# Tuning a helical minibinder against a bacterial DUF2203 protein

A proline stands in a loop beside a tryptophan, at one end of a site that otherwise runs mostly along helices carrying several glutamates. The site belongs to a bacterial DUF2203 domain-containing protein, the target of a 94-residue minibinder. None of these binders has been made or assayed, so all structures and outcomes are computed predictions.

Target sequence: MPRLSKRTFSYDEAISLFPHVRDLTRAAVQQIETLVHTLESRGELETRRQELEEAQERIFRAWAQRVQALGAEVKGPWLVDWDSGDGYYCWRFPEEALAFFHSYEDGFAGRLPIN

Starting binder: MKKLTKKEYKKLFNSAYELLELKSESVKEIARKKGKSTTKVSLFYFNAKFMIKFVRQKMIENGGSLEETEKVVARLRKTFQEQFKELEKKLKKQ

Co-folded model of the target and the binder:
Amino acid sequence: MPRLSKRTFSYDEAISLFPHVRDLTRAAVQQIETLVHTLESRGELETRRQELEEAQERIFRAWAQRVQALGAEVKGPWLVDWDSGDGYYCWRFPEEALAFFHSYEDGFAGRLPIN
Amino acid sequence: MKKLTKKEYKKLFNSAYELLELKSESVKEIARKKGKSTTKVSLFYFNAKFMIKFVRQKMIENGGSLEETEKVVARLRKTFQEQFKELEKKLKKQ
Repeated sequence: MPRLSKRTFSYDEAISLFPHVRDLTRAAVQQIETLVHTLESRGELETRRQELEEAQERIFRAWAQRVQALGAEVKGPWLVDWDSGDGYYCWRFPEEALAFFHSYEDGFAGRLPIN
Repeated sequence: MKKLTKKEYKKLFNSAYELLELKSESVKEIARKKGKSTTKVSLFYFNAKFMIKFVRQKMIENGGSLEETEKVVARLRKTFQEQFKELEKKLKKQ
């Protein structure tokens, strides 16, 4: 069974996958937000900082594996790129839409609106 | 061209951590004064802290130059400043 390590996407393909990636990302961020809120409301955020950071790392890794299994690339928390063959369609939580593109050279900072 | 050491990468990224600490506490104080929850600021703080760790590790793995690393750190600082300004604006609405 082929691995998706070199998948490229048309814009339409990336758009069709985007809602699933968005939902996965929203769920991961919500898990972390719940932990932060719980610890902060108990006054335990500083004393249990290490536990929070370890949980954050576990949640990030699980999220990244699921995104990568779809063939997209994880460029950081919560930044996802779809390789188009000519650059990347680019999304960062909590942006509402997959609306940006950047060349391989320009990176995230040089991204431009698709439309 | 000499590879940066892990210590040198850590030093270069410290300014991003310092900005994060300063801005996070400033915006949390605004939230407290307005009687609003600090949870969104704390969430952003931990996400940003993790982003710095992630990007630093990637620079170490890729052997990024001093100039490349300085550009990346400057970009992180600018992004965090913009995001803290947005959080602050949301707290001052209402």

The binder's second helix forms nearly all of the starting interface. Its T38, T39 and S42 hydrogen-bond to target E40, its L43 and F46 rest against the target's helices, and its F50, M51 and F54 gather around the proline, target P77. Every replacement is in the binder, and each variant is compared with the parent sequence, meaning the best design up to that point.

## 1. Y45R

Y45R is predicted to be damaging. The binder's tyrosine lies against target R49 and hydrogen-bonds to it. Arginine gives up both interactions and puts one positive charge beside another, so repulsion is a likely contributor.

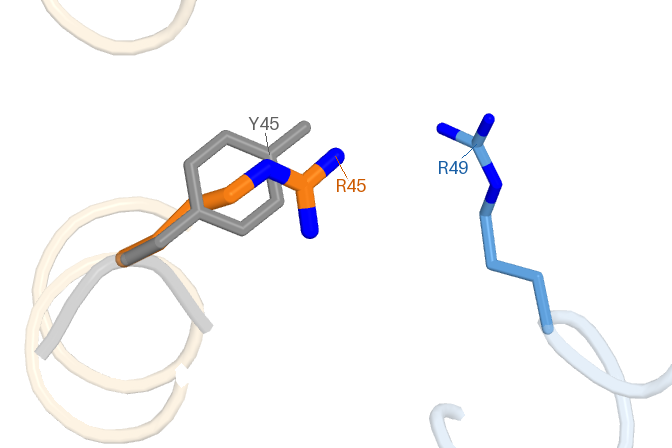
Y45R beside target R49, with the old side chain gray, the new one orange and target residues blue. These views use one predicted model apiece and draw its polar contacts as dashes; the text counts only contacts that most of the models share.

## 2. T38I + M51K

Predicted binding is weaker with T38I + M51K. Isoleucine still touches target E40 but has no hydroxyl to keep threonine's hydrogen bond. Lysine, like methionine, reaches target P77, but brings a charge to a nonpolar ring. Either could be responsible.

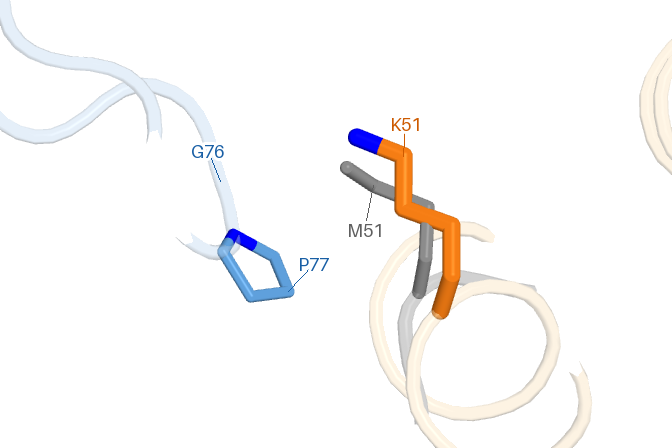
M51K with target G76 and P77.

## 3. T39I + S42E + K49R + F54I

T39I + S42E + K49R + F54I weakens predicted binding. Binder positions 39 and 42 lose their hydrogen bonds to target E40, as does the unchanged T38, and position 39 also loses its bond to target H37. The smaller I54 retains target F60 and P77 but no longer reaches K75 or G76. Arginine at binder 49 keeps lysine's contacts. The lost hydrogen bonds are a plausible cause, though nothing is isolated here.

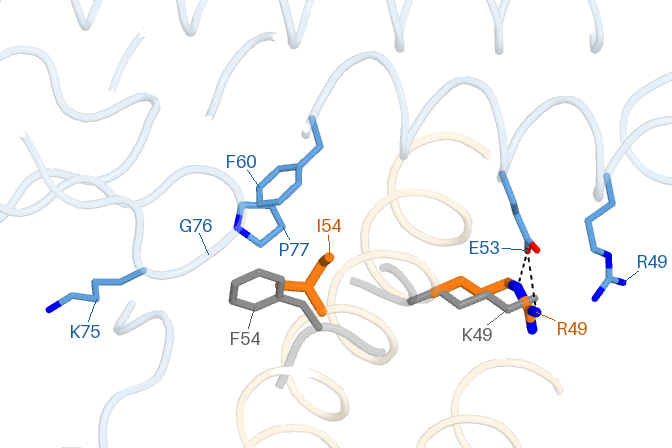
F54I and K49R with target R49, E53, F60, K75, G76 and P77.

## 4. T38Q + T39Y + L43K + K49Y

T38Q + T39Y + L43K + K49Y is predicted to be severely damaging. The binder cannot be placed reliably, so there are no new contacts to interpret. The variant removes both threonines that bond to target E40, the leucine against target I32 and the lysine paired with target E53.

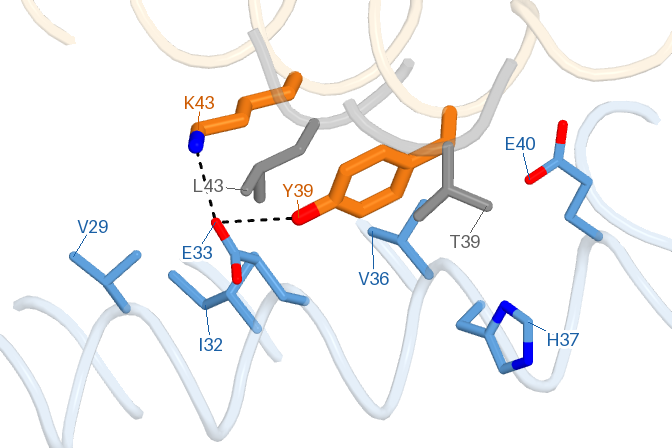
T39Y and L43K with target V29, I32, E33, V36, H37 and E40.

## 5. S42R + F50Q

With S42R + F50Q, predicted binding is much weaker. Binder R42 trades serine's hydrogen bond for salt bridges to target E40 and E46. Meanwhile, binder F50 covers target Q56, E57, F60 and P77 in the parent, whereas glutamine touches only E57. Losing that broad aromatic contact may outweigh the charge pairs, or arginine may be too large for its position.

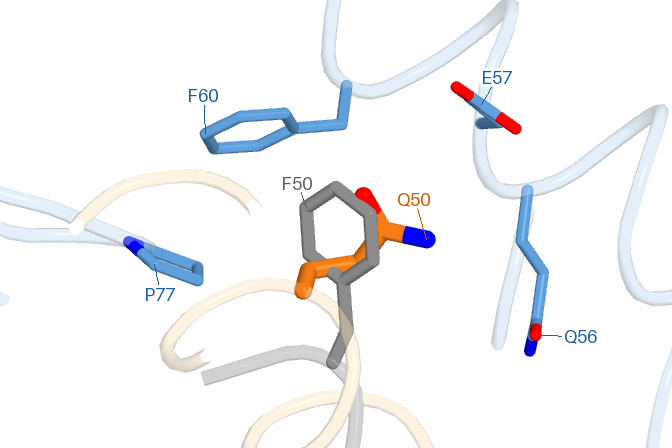
F50Q with target Q56, E57, F60 and P77.

## 6. L43M + F46E

L43M + F46E is predicted to be tolerated. Methionine keeps leucine's contacts with target I32 and E33 and extends to V29. Glutamate gives up some of phenylalanine's packing but stays against target L52 and forms a salt bridge with target R49. Binder T39 and Y45 lose hydrogen bonds, so gains and losses may cancel. The parent stays.

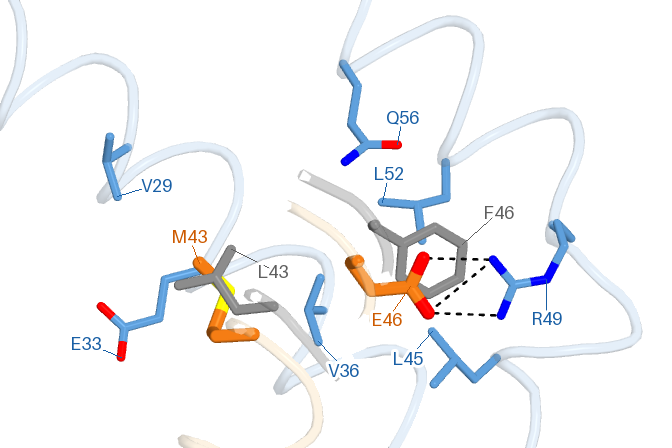
F46E and L43M with target V29, E33, V36, L45, R49, L52 and Q56.

## 7. F46W + N47A

F46W + N47A gives weaker predicted binding. Tryptophan loses phenylalanine's contact with target L45 and the backbone hydrogen bond to target Q56. Alanine touches target P77 but cannot replace asparagine's own bond to Q56. The binder also shifts, perhaps to accommodate the larger ring.

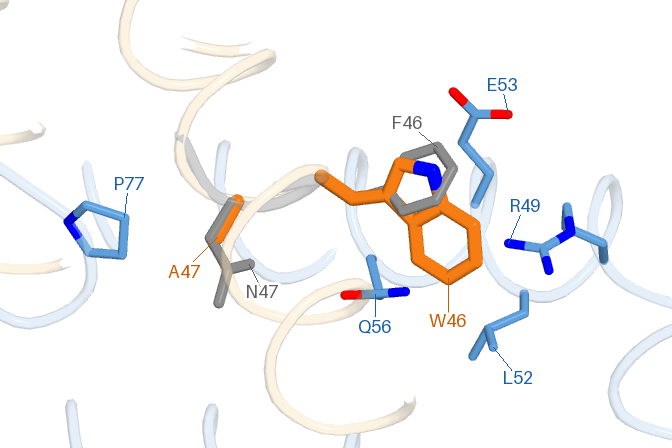
F46W and N47A with target R49, L52, E53, Q56 and P77, the old binder superimposed on the new pose.

## 8. K40E + L43V + F46Y + F54H

K40E + L43V + F46Y + F54H is predicted to be damaging. Binder position 40 has no stable contact before or after. The shorter V43 touches target V36 instead of I32, and Y46 loses packing against target R49 and E53. Binder H54 gains a hydrogen bond to target E57 but leaves K75 and G76. Thinner packing overall may explain the result.

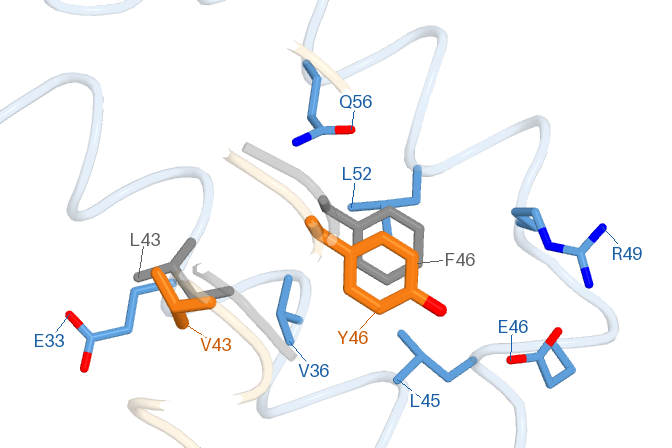
F46Y and L43V with target E33, V36, L45, E46, R49, L52 and Q56.

## 9. K49R

K49R alone is predicted to be advantageous. Both side chains form a salt bridge with target E53 while lying near the positive target R49, and binder R75 loses its contact with target A109, so the contacts do not explain the gain. This variant becomes the parent sequence, and it suggests that the other replacements caused the loss in variant 3.

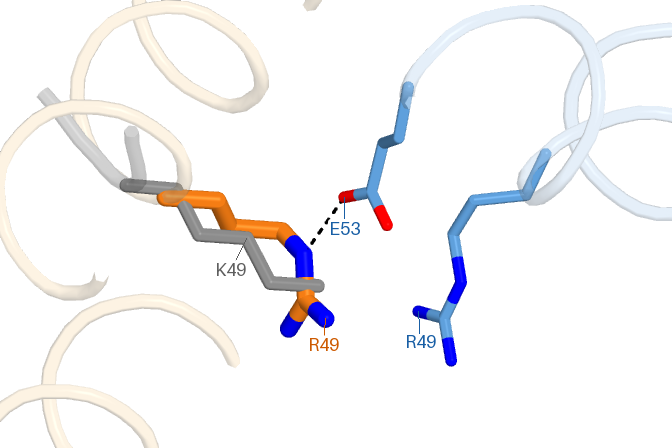
K49R with target R49 and E53.

## 10. K10E

K10E leaves predicted binding about the same. This position in the binder's first helix makes no lasting target contact with either charge. The replacement is not kept.

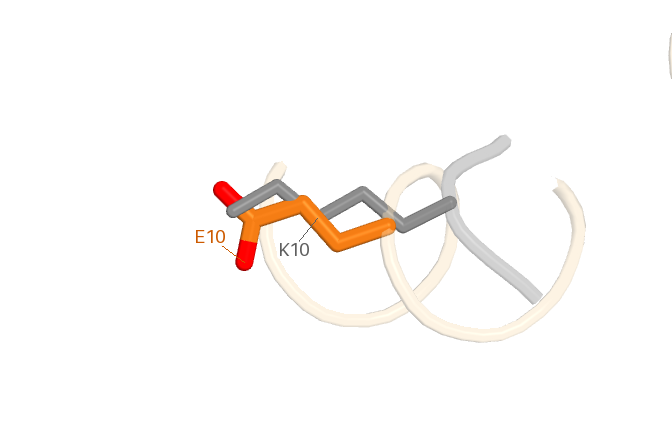
K10E, with no target residue near enough to be drawn.

## 11. F46Y

F46Y on its own is predicted to be tolerated. The ring keeps its packing against target L45, R49, L52 and E53, and the hydroxyl bonds to the backbone of L45. That bond may only repay the cost of taking the hydroxyl out of water. The parent keeps phenylalanine.

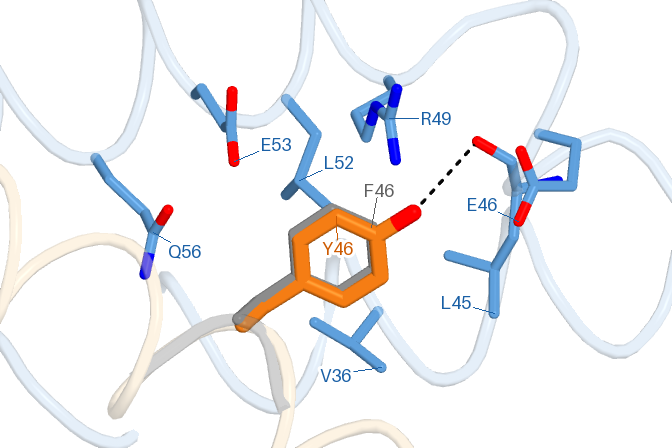
F46Y with target V36, L45, E46, R49, L52, E53 and Q56.

## 12. F46R + F50W

Predicted binding is far weaker for F46R + F50W. The binder adopts a different pose, with its R46 leaving target L45 and L52 to pair with E53 and E57. Its W50 moves off target P77 and onto F60, R61 and A64. Together, these replacements seem incompatible with the original fit.

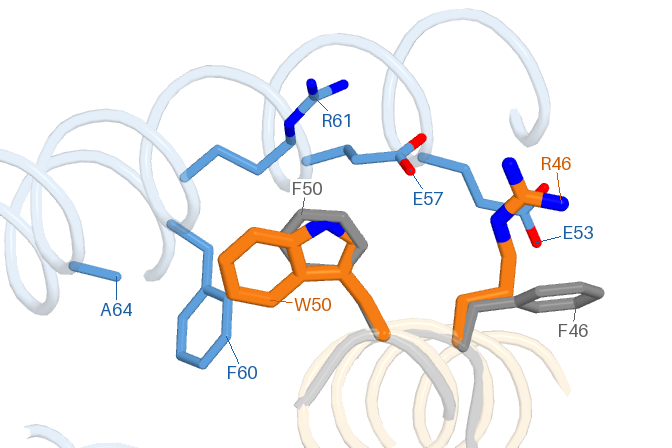
F46R and F50W with target E53, E57, F60, R61 and A64, the old binder superimposed on the new pose.

## 13. R49N

R49N is predicted to be tolerated. Asparagine exchanges the salt bridge to target E53 for a hydrogen bond and removes the like charge near target R49. These effects may balance, so a positive charge appears optional here. Arginine stays in the parent.

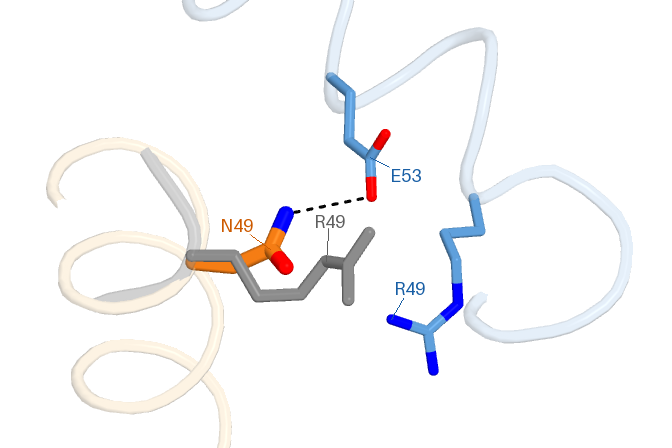
Binder R49N with target R49 and E53.

## 14. Y45V + F46L + R75F + T79E

Y45V + F46L + R75F + T79E strengthens predicted binding. On the binder's second helix, valine drops tyrosine's hydrogen bond to target R49, and leucine makes a more compact contact with target L52 and Q56.

On the third helix, two positions without stable contacts in the parent now engage. Binder F75 lies against the nonpolar target F108 and A109, and binder E79 forms a salt bridge with target R92. Binder K28 and K40 also pair with target E40 and E33, respectively. The wider interface is a plausible reason for the gain, though no single replacement can be credited. All four enter the parent sequence.

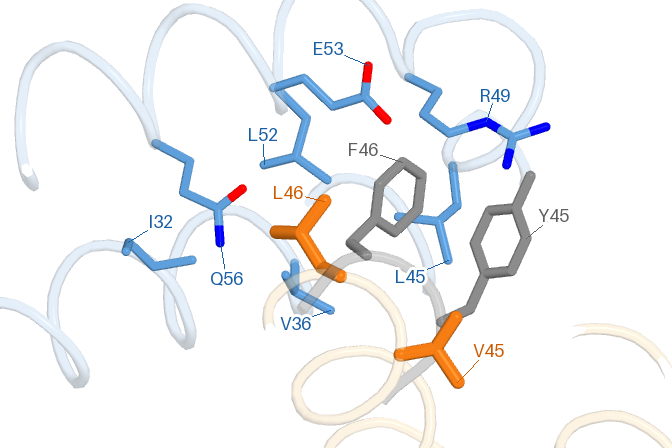
F46L and Y45V with target I32, V36, L45, R49, L52, E53 and Q56.

## 15. F75S

F75S is predicted to be damaging. The small, polar serine loses phenylalanine's contact with target F108 and A109. As this is the only replacement, it supports the idea that covering this nonpolar patch helps.

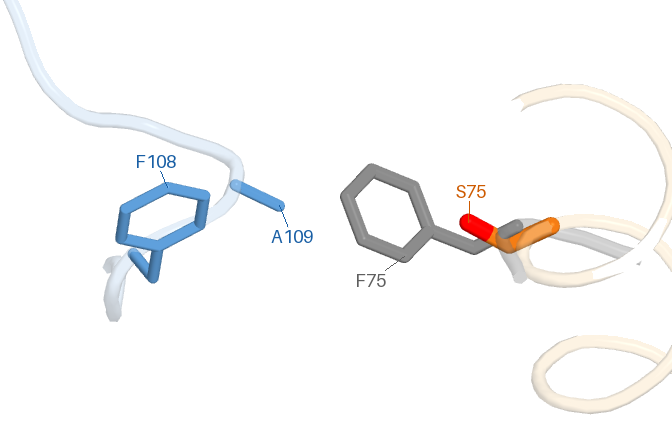
F75S with target F108 and A109.

## 16. S42Y

S42Y makes predicted binding much weaker. Tyrosine reaches target L45 and L52 but gives up serine's hydrogen bond to target E40. Binder K28 and T38 also lose their links to E40, and binder T39 its bond to target H37. A bulky residue here seems to disrupt the surrounding polar network, which would also fit arginine and glutamate in variants 5 and 3.

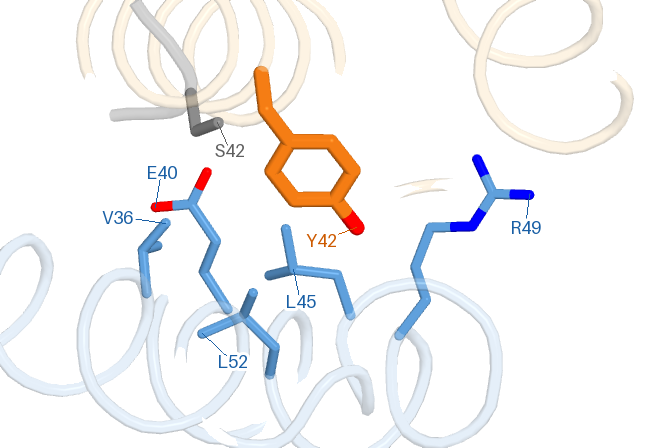
S42Y with target V36, E40, L45, R49 and L52.

## 17. L43K + R49E

L43K + R49E is predicted to be severely damaging. Binder K43 pairs with target E33 but leaves I32, and binder K40 loses its own bridge to E33. Binder E49 attracts target R49 but now faces a like charge in target E53. The new salt bridges probably do not make up for the lost nonpolar contact and the repulsion.

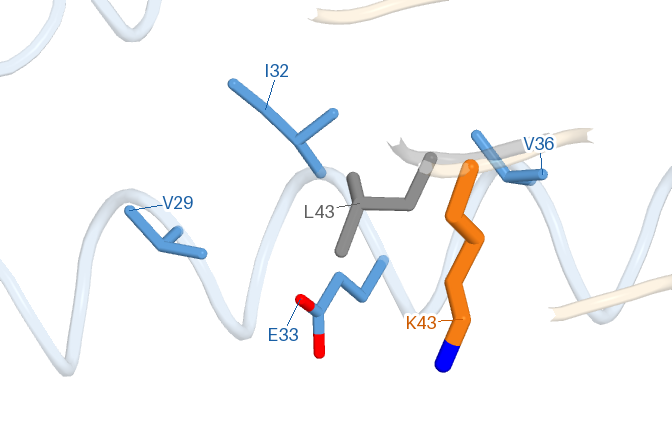
L43K with target V29, I32, E33 and V36.

## 18. S15K + M51T

Predicted binding is stronger with S15K + M51T. Binder position 15 has no stable target contact either way, and threonine only grazes target P77, which methionine lay against. The contacts offer no clear explanation. Both replacements are carried forward.

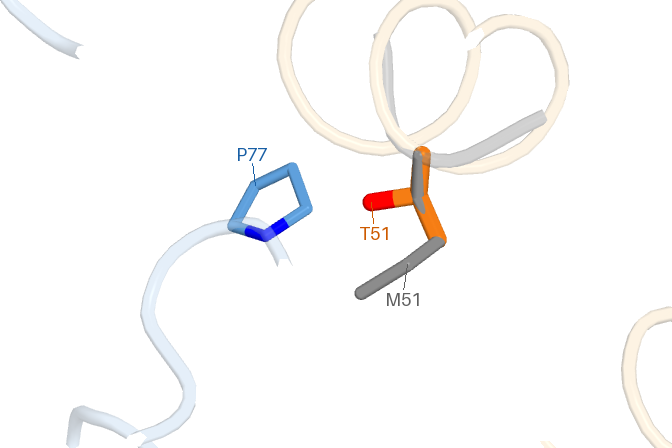
M51T with target P77.

## What this target wants

Variant 18 is the best design overall, carrying S15K + Y45V + F46L + K49R + M51T + R75F + T79E. Its predicted binding is far stronger than that of the start, and its interface is modelled with confidence.

Final binder: MKKLTKKEYKKLFNKAYELLELKSESVKEIARKKGKSTTKVSLFVLNARFTIKFVRQKMIENGGSLEETEKVVAFLRKEFQEQFKELEKKLKKQ

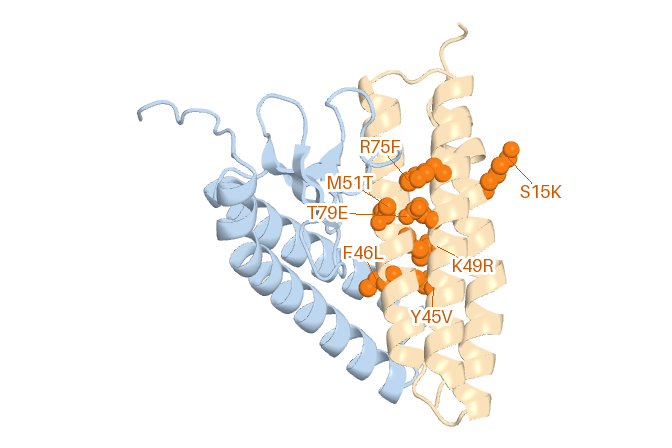
The final complex, with the target pale blue, the binder pale orange and side chains that differ from the start as orange spheres.

The predictions favor small hydroxyl side chains at binder 38, 39 and 42 around target E40, with the clearest evidence at 42. They favor leucine or methionine at binder 43 against target I32. Binder 46, beside target L52, is more permissive: the final design has leucine, while phenylalanine, tyrosine and, alongside L43M, glutamate fare about equally.

Binder F50 and F54 cover target F60 and P77, and every variant altering them is predicted to bind more weakly, though always with other replacements present. Binder N47 bonds to target Q56 and W78, while binder K40, R49 and K53 pair with target E33, E53 and E57, with asparagine also tolerated at 49. On the third helix, the predictions favor phenylalanine at 75 against target F108 and A109, accompanied by E79 opposite target R92.

They disfavor bulk at binder 42, arginine at 45, serine at 75, and combinations that sacrifice the packing of L43 or F50 while adding salt bridges.